The site on this bacterial DUF4286 domain-containing protein posed a mixed chemical problem. Its strands exposed leucine and phenylalanine side chains and a neighboring loop presented proline and methionine, but acidic and basic residues bordered these nonpolar surfaces. A binder had to cover the greasy parts while accommodating the charges around them.

Target sequence: MFLFNVTTHLDEAQEAEWLHWMQEEHIPTLLKGDYFNSATLTKVMVEEPMGGVTYTVQYTTDHKAIINGLYDRQAADLEAQLMKKFGSEVLSFKTPLKIIGQY

Starting binder sequence: NELNADERRVASDLRELVAEFRREPGITDGDVKRATYVINKFERKARSTSDPEKRRAAGEFAQSLVGNHVRSAIASARRRQ

Co-folded model of the target and the binder:
């Protein structure tokens, strides 16, 4: 079992639109495919030194191919839409992870 | 307010990092613009307050954010190949 963590930093002005698109379009589209089983969307609670907000989405997957660009291929159109809708003010980090234990 | 010497060095070092980043295979103009936006946002934040601790925190956050973005984008570009 693997996780793919996507952390996103954005300005407050774009937060509501970005959240709506993520919840209604981006996440459901990825979950319709055969590669991701679930997603957890969270907001970072600590104050940002330069302002803005940070969210994470952790996708679960059984596919080890997550270390070999699976997300980047499956989300290519969604990532292109993200750039088009929100421009350079929305910045994301991506981390493939292996689950070692759950307690 | 004016940027101090440390803040000018932070911004300059980050811009050098972005220049190297731009030359990496598979890095897009969008990737570069995102990094540059963070540097510009740092400079605006530093000029907007006289509180030295808020300015230090902004510089540290900008370095972390750009560094994480650069590493993640390079890793993503390599995963696609």
């Amino acid at each position: 079992m693997f996780l793919f963590n996507v952390t996103t930093h954005l300005d407050e002005a774009q937060e509501a639109e970005w959240l709506h698109w993520m919840q209604e379009e981006h996440i459901p589209t990825l979950l319709k495919g055969d590669y991701f089983n679930s997603a957890t969307l969270t907001k970072v609670m600590v104050e940002e030194p330069m302002g803005g907000v940070t969210y994470t989405v952790q996708y679960t997957t059984d596919h080890k191919a997550i270390i070999n660009g699976l997300y980047d291929r499956q989300a290519a159109d969604l990532e292109a839409q993200l750039m088009k809708k929100f421009g350079s003010e929305v910045l994301s980090f991506k981390t493939p992870l292996k689950i070692i234990g759950q307690y | 307010n004016e940027l101090n010497a440390d803040e000018r060095r932070v911004a300059s070092d980050l811009r050098e990092l972005v220049a190297e980043f731009r030359r990496e295979p598979g890095i897009t103009d969008g990737d570069v613009k995102r990094a540059t936006y963070v540097i510009n946002k740092f400079e605006r934040k530093a000029r907007s307050t006289s509180d030295p601790e808020k300015r230090r925190a902004a510089g540290e956050f900008a370095q972390s954010l750009v560094g994480n973005h650069v590493r993640s984008a390079i890793a993503s570009a390599r995963r696609r190949q």

The starting design, an 81-residue minibinder, met the site with its second and third helices. Structures and binding effects alike were computed, so they are informed estimates rather than measurements. Each mutant was made from, and compared with, the best design so far, called the baseline. Its replacements were carried forward only if it came out ahead.

## Ser76Asn

Ser76Asn, in helix 3, was predicted to bind worse. Serine had lain at the margin of target Asp72 and Lys94, whereas asparagine only grazed Asp72. Nearby, binder Ser72 lost its contact with target Phe93 and its hydrogen bond to the Lys94 backbone. The larger amide may have unsettled this end of the helix, outweighing a new salt bridge from binder Arg34 to target Glu79.

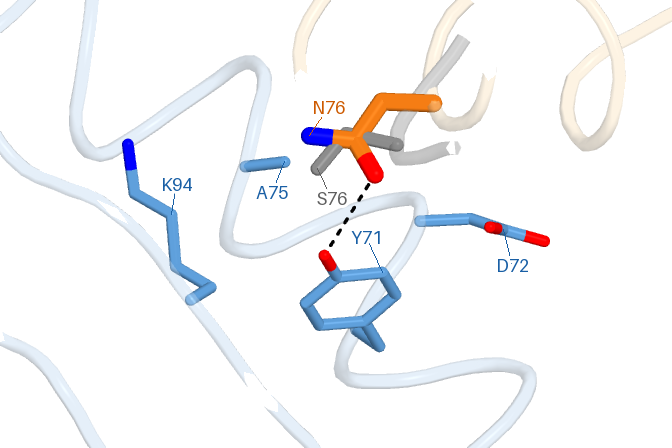
Ser76Asn near target Asp72 and Lys94, with the old side chain gray, the new one orange and target residues blue. Here and below, any dashes link polar atoms that lie close in one sampled model; the text follows the consensus of the predictions, so the two can differ.

## Ala46Val

Ala46Val, in helix 2, came out ahead in the prediction and became the baseline. Neither side chain made steady contact with the target. Elsewhere, binder Ala58 reached target Met50, and binder Ser76 and Arg79 gained hydrogen bonds to target Asp72 and Arg73, the latter involving backbone. The effect was presumably indirect, perhaps a shift in how the helices sat together.

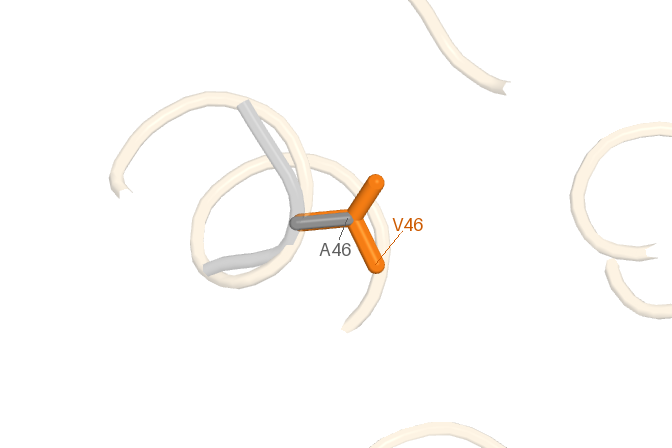
Ala46Val, with no target residue close enough to be drawn.

## Arg79Glu

Arg79Glu, near the end of helix 3, was predicted to be harmless but brought no gain. Arginine had formed a salt bridge with target Asp72, a backbone hydrogen bond with Arg73 and contacts with Ile67 and Gly69. Glutamate merely rested against target Asn68. That a charge reversal was tolerated suggested that this peripheral ion pair contributed little.

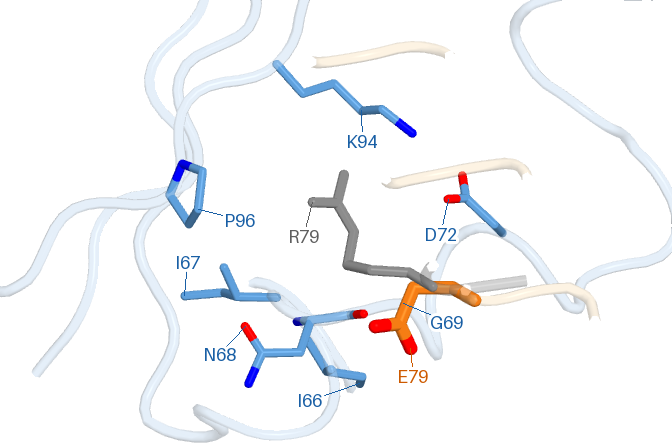
Arg79Glu beside target Ile67, Asn68, Gly69 and Asp72.

## Ala57Gly

With Ala57Gly in helix 3, the modelled interface deteriorated. The alanine methyl group had rested on target Pro49, which glycine scarcely reached, and no other contact changed. Loss of this small nonpolar contact, or glycine's poorer helix-forming tendency, could account for the result.

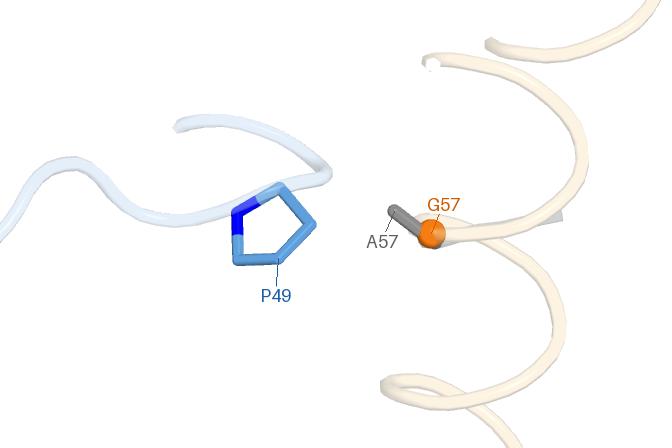
Ala57Gly next to target Pro49.

## His69Tyr

His69Tyr, in helix 3, was expected to give a stronger binder and became the baseline. Histidine had contacted target Leu91, while tyrosine covered both Leu91 and Phe93. Binder Arg34 and Val38 also closed on Leu91 as binder Leu65 left it, and binder Lys41 gained a hydrogen bond to the target Gly51 backbone. A larger, more hydrophobic ring probably suited this nonpolar strand surface.

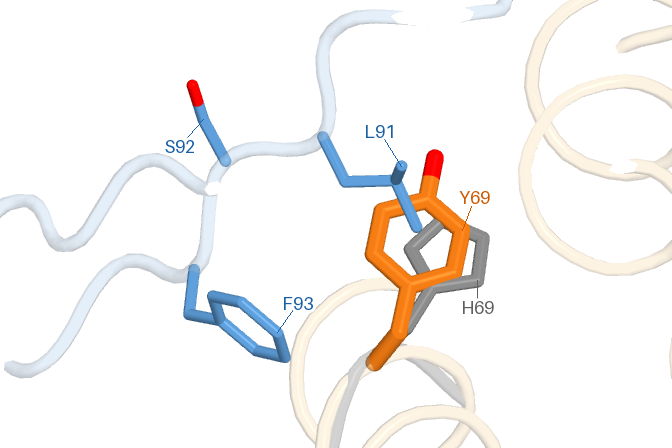
His69Tyr facing target Leu91, Ser92 and Phe93.

## Tyr69Asp

Tyr69Asp fell far behind in the prediction. Aspartate retained the contact with target Phe93 but lost Leu91. Binder Lys41 also lost hydrogen bonds to target His9 and Gly51, and binder Phe42 parted from target Met50. A carboxylate is costly to strip of water, and this hydrophobic patch probably offered nothing in return.

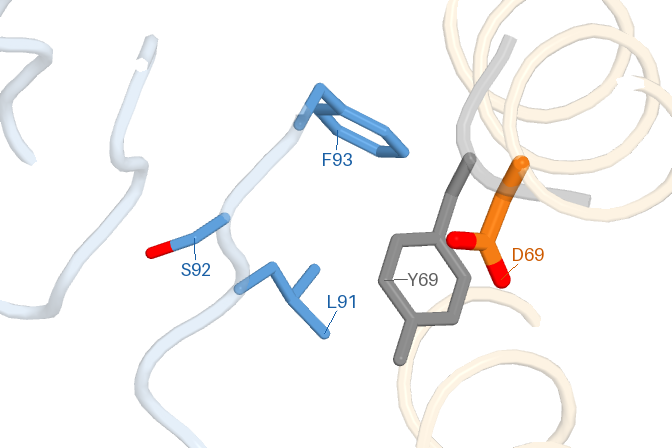
Tyr69Asp facing target Leu91, Ser92 and Phe93.

## Tyr37Phe and Lys45Ala

Together, Tyr37Phe and Lys45Ala in helix 2 left predicted binding about the same, and the pair was not kept. Phenylalanine still lay against target Glu89 but lacked the hydroxyl that had bonded to Asp11. Alanine touched target Met50, as lysine had. Neither the hydroxyl nor the long lysine chain appeared essential, although opposing effects could have cancelled.

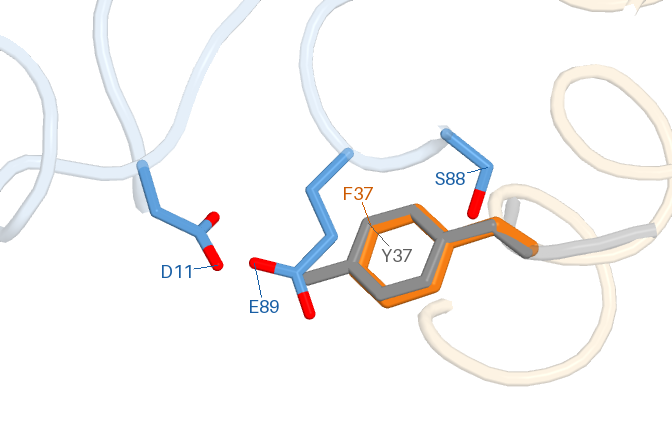
Tyr37Phe beside target Asp11, Ser88 and Glu89.

## Arg34Ala and Lys41Ser

The helix 2 combination of Arg34Ala and Lys41Ser was predicted to be very harmful. Arginine had paired with target Glu79, bonded to the Val90 backbone and touched Ser88 and Leu91; alanine kept only Leu91. Lysine had paired with target Asp11, bonded to His9 and the Gly51 backbone and lain along Met50; serine only brushed Met50. Binder Phe42, Lys45 and Ala57 also lost their hold on that target loop. Two polar networks disappeared at once, so this mutant could not apportion the damage.

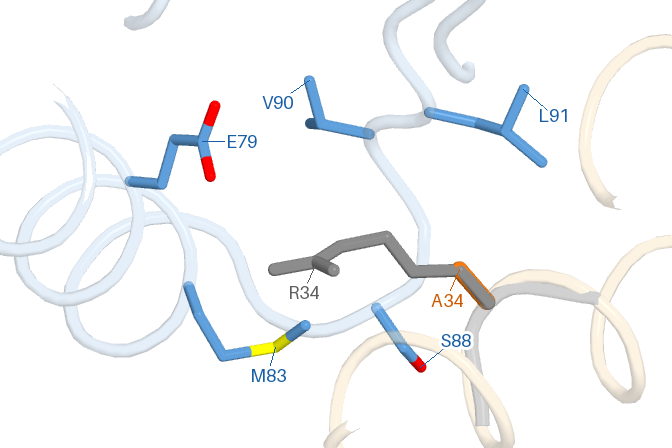
Arg34Ala near target Glu79, Ser88, Val90 and Leu91.

## Arg80Tyr

Arg80Tyr, at the end of helix 3, made no appreciable difference to the prediction. Tyrosine lay against target Asp72 and Arg73, just as arginine had, and the remaining contacts held. This edge position apparently did not require a positive charge.

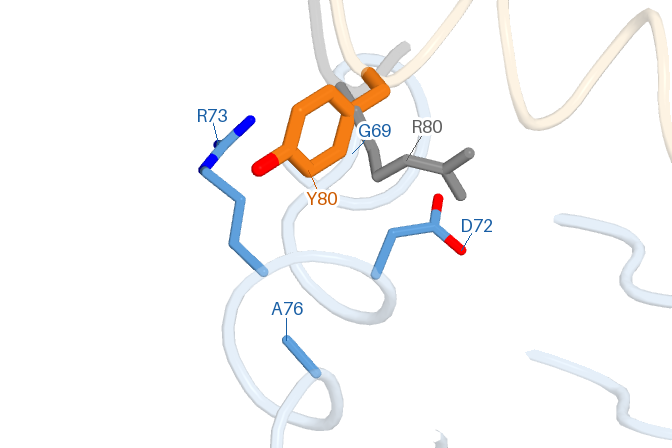
Arg80Tyr next to target Asp72 and Arg73.

## Lys41Tyr

The Lys41Tyr mutant was expected to be a much weaker binder. Tyrosine touched target Met50 and bonded to its backbone, but gave up the salt bridge with Asp11 and the hydrogen bonds to His9 and Gly51. Binder Tyr37 lost its own bond to target Asp11, and binder Phe42 and Ala57 left the Pro49–Met50 loop. This single replacement suggested that the site needed lysine's flexible reach and terminal charge, which a rigid, neutral ring could not supply.

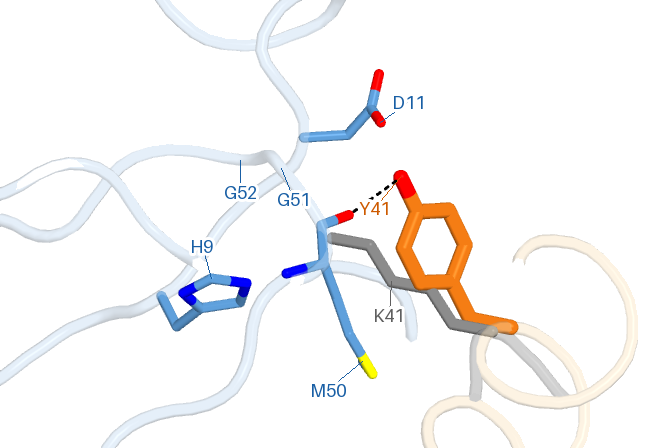
Lys41Tyr among target His9, Asp11, Met50 and Gly51.

## Arg34Gln

Arg34Gln was predicted to bind far worse. Glutamine preserved the hydrogen bond to the target Val90 backbone and the contacts with Ser88 and Leu91, and it added Met83. However, the salt bridge to target Glu79 was gone, and binder Phe42 slipped off target Met50. Since most local contacts survived, the missing positive charge was the likeliest cause.

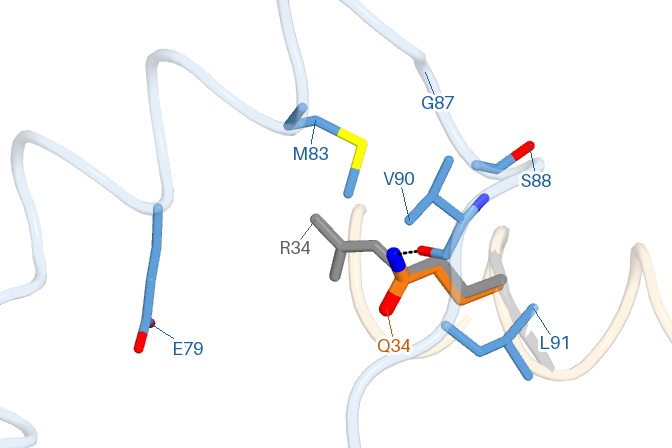
Arg34Gln near target Glu79, Met83, Ser88, Val90 and Leu91.

## Lys45Ala and Tyr69Phe

The modelled interface improved with Lys45Ala and Tyr69Phe, and both entered the baseline. Alanine maintained the contact with target Met50, while phenylalanine kept Leu91 but no longer touched Phe93. Binder Leu65 replaced Val38 against target Leu91, binder Tyr37 settled onto target Asp11, and binder Ser76 bonded to target Lys94, although binder Lys41 lost its bond to target Gly51. Removing polar groups beside hydrophobic residues may have helped. Lys45Ala had earlier been part of a neutral pair, but neither replacement was tested alone.

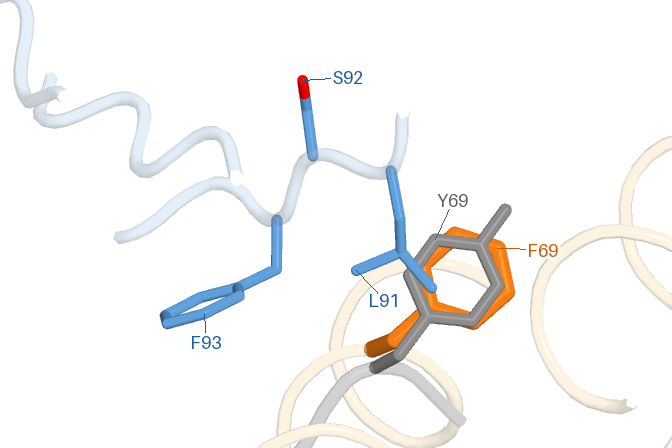
Tyr69Phe facing target Leu91, Ser92 and Phe93.

## Ala58Met and Phe69Val

Ala58Met with Phe69Val, both in helix 3, came out level with the baseline. Methionine made firm contact with target Pro49 and Met50, which alanine had only skimmed. Valine gave up the ring's close contact with target Leu91 and lay loosely over Leu91, Ser92 and Phe93. A gain on the loop may have offset a loss on the strand, or both replacements may have mattered little.

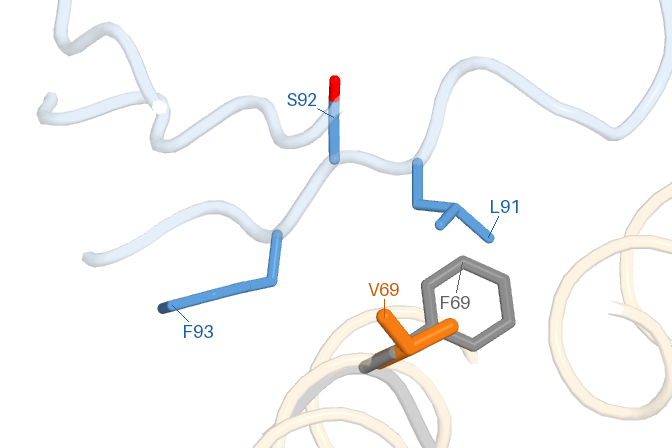
Phe69Val facing target Leu91, Ser92 and Phe93.

## Ala62Gly

The prediction rated Ala62Gly, in helix 3, as harmless, though no improvement. Glycine largely lost alanine's contact with target Met50, and binder Phe42 also withdrew from that residue. Other binder side chains, including Phe61, still covered Met50, which may explain why this methyl group was more dispensable than that of binder Ala57.

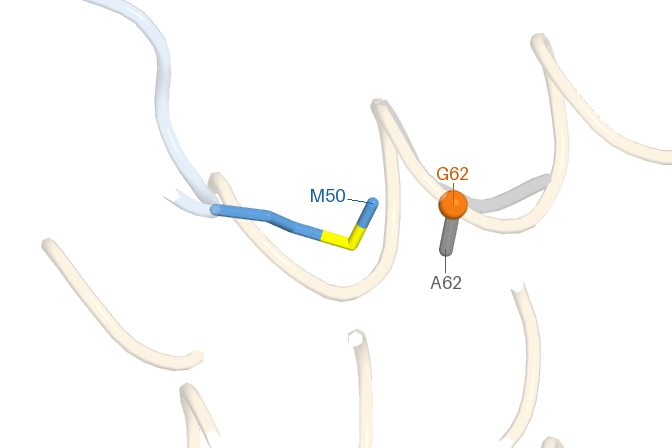
Ala62Gly next to target Met50.

## Phe69Trp and Arg80Glu

Combining Phe69Trp with Arg80Glu made the modelled interface deteriorate sharply. Tryptophan spanned target Leu91 and Phe93, but binder Leu65 lost Leu91. Glutamate exchanged arginine's proximity to the like-charged target Lys94 for proximity to the like-charged Asp72, and lost contact with Arg73. Binder Ser76 also lost its bond to target Asp72. Repulsion between carboxylates and crowding by the indole were both plausible causes, and could not be separated.

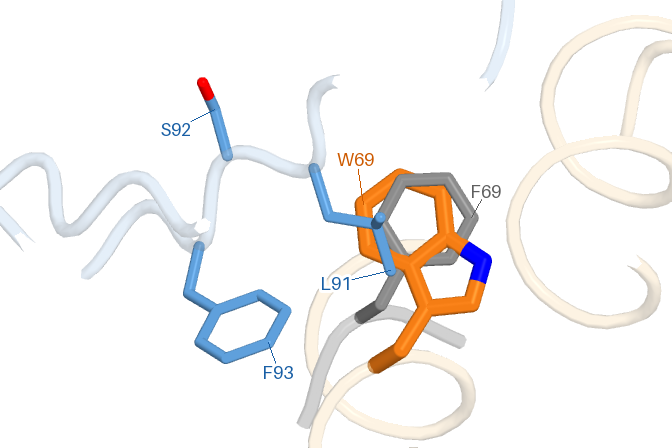
Phe69Trp facing target Leu91, Ser92 and Phe93.

## Ala62Phe and Ser76Glu

Ala62Phe together with Ser76Glu was predicted to bind much worse. Phenylalanine lost alanine's contact with target Met50 and only glanced off His9 and Pro49. Binder Lys41, Phe42 and Phe61 all left Met50 too, as though the ring had displaced the loop. Glutamate formed a salt bridge with target Lys94 in place of serine's hydrogen bonds to Asp72 and Lys94. Either replacement could have been responsible, and the new ion pair did not rescue the mutant.

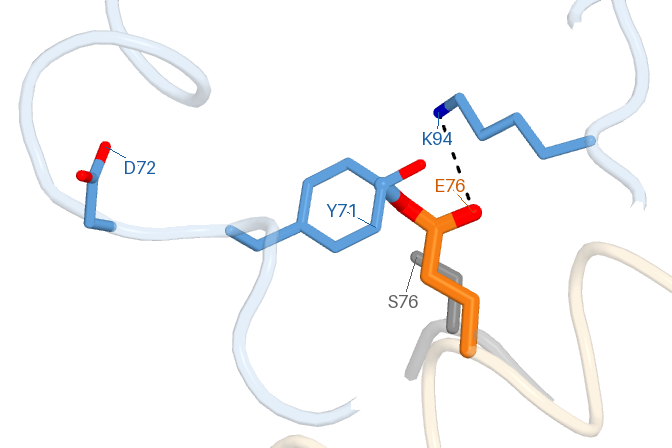
Ser76Glu near target Tyr71, Asp72 and Lys94.

## Phe69His

Phe69His, which restored the starting residue, came out behind in the prediction. Both rings touched target Leu91. Elsewhere, binder Tyr37 lost its packing against target Asp11 and binder Ala58 gained target Met50. These small shifts explained little, but the result agreed with the earlier indication that this patch preferred a more hydrophobic side chain than imidazole.

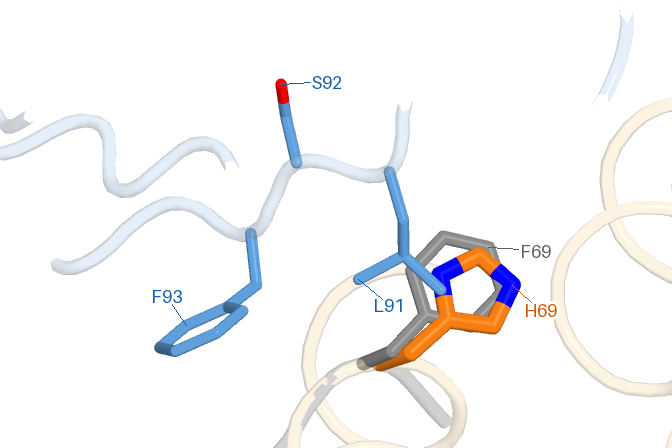
Phe69His facing target Leu91, Ser92 and Phe93.

## Leu65Ile and Ser76His

Leu65Ile and Ser76His, both in helix 3, were jointly predicted to be harmful. Isoleucine kept leucine's contacts with target His9 and Leu91 but missed Phe93. Histidine made no steady contact where serine had bonded to target Asp72 and Lys94, and binder Arg79 and Arg80 lost some of their contacts with the same target helix. Altered branching at binder position 65, added bulk at 76, or both may have loosened the fit.

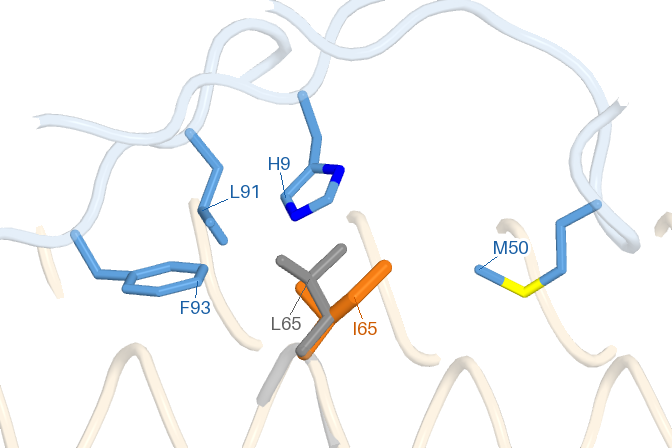
Leu65Ile near target His9, Met50, Leu91 and Phe93.

## The final design and the preferences of the site

The best design overall was the Lys45Ala and Tyr69Phe mutant, which differed from the start by Lys45Ala, Ala46Val and His69Phe. It was predicted to bind far better than the starting design, with a confidently modelled interface.

Final binder sequence: NELNADERRVASDLRELVAEFRREPGITDGDVKRATYVINKFERAVRSTSDPEKRRAAGEFAQSLVGNFVRSAIASARRRQ

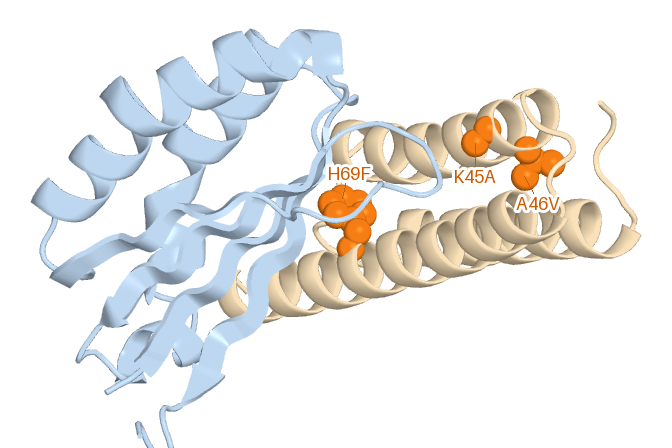
The final complex, with the target pale blue, the binder pale orange and side chains that differ from the start as orange spheres.

The predictions favored two long, positively charged side chains on helix 2. Binder Lys41 engaged target Asp11 and His9. Binder Arg34 bonded to the target Val90 backbone and paired with Glu79 in some models, although not in the final one. Every mutant that removed either residue was predicted to bind far worse.

They also favored nonpolar cover for the target strands. Binder Leu65 lay over target His9, Leu91 and Phe93, and position 69 did best with phenylalanine or tyrosine against Leu91, while histidine and especially aspartate were disfavored. Around target Pro49 and Met50, the preferred arrangement set binder Phe42 and Phe61 among alanines at 45, 57 and 62. Valine at binder position 46 was predicted to help without touching the target.

At binder position 76, the predictions favored a small serine between target Asp72 and Lys94, since every mutant with a larger residue there fell behind. Binder positions 79 and 80 were more tolerant. Glycine at 57 was best avoided, and phenylalanine at 62, isoleucine at 65, tryptophan at 69 and glutamate at 80 remained suspect, each having appeared only in an unfavorable pair.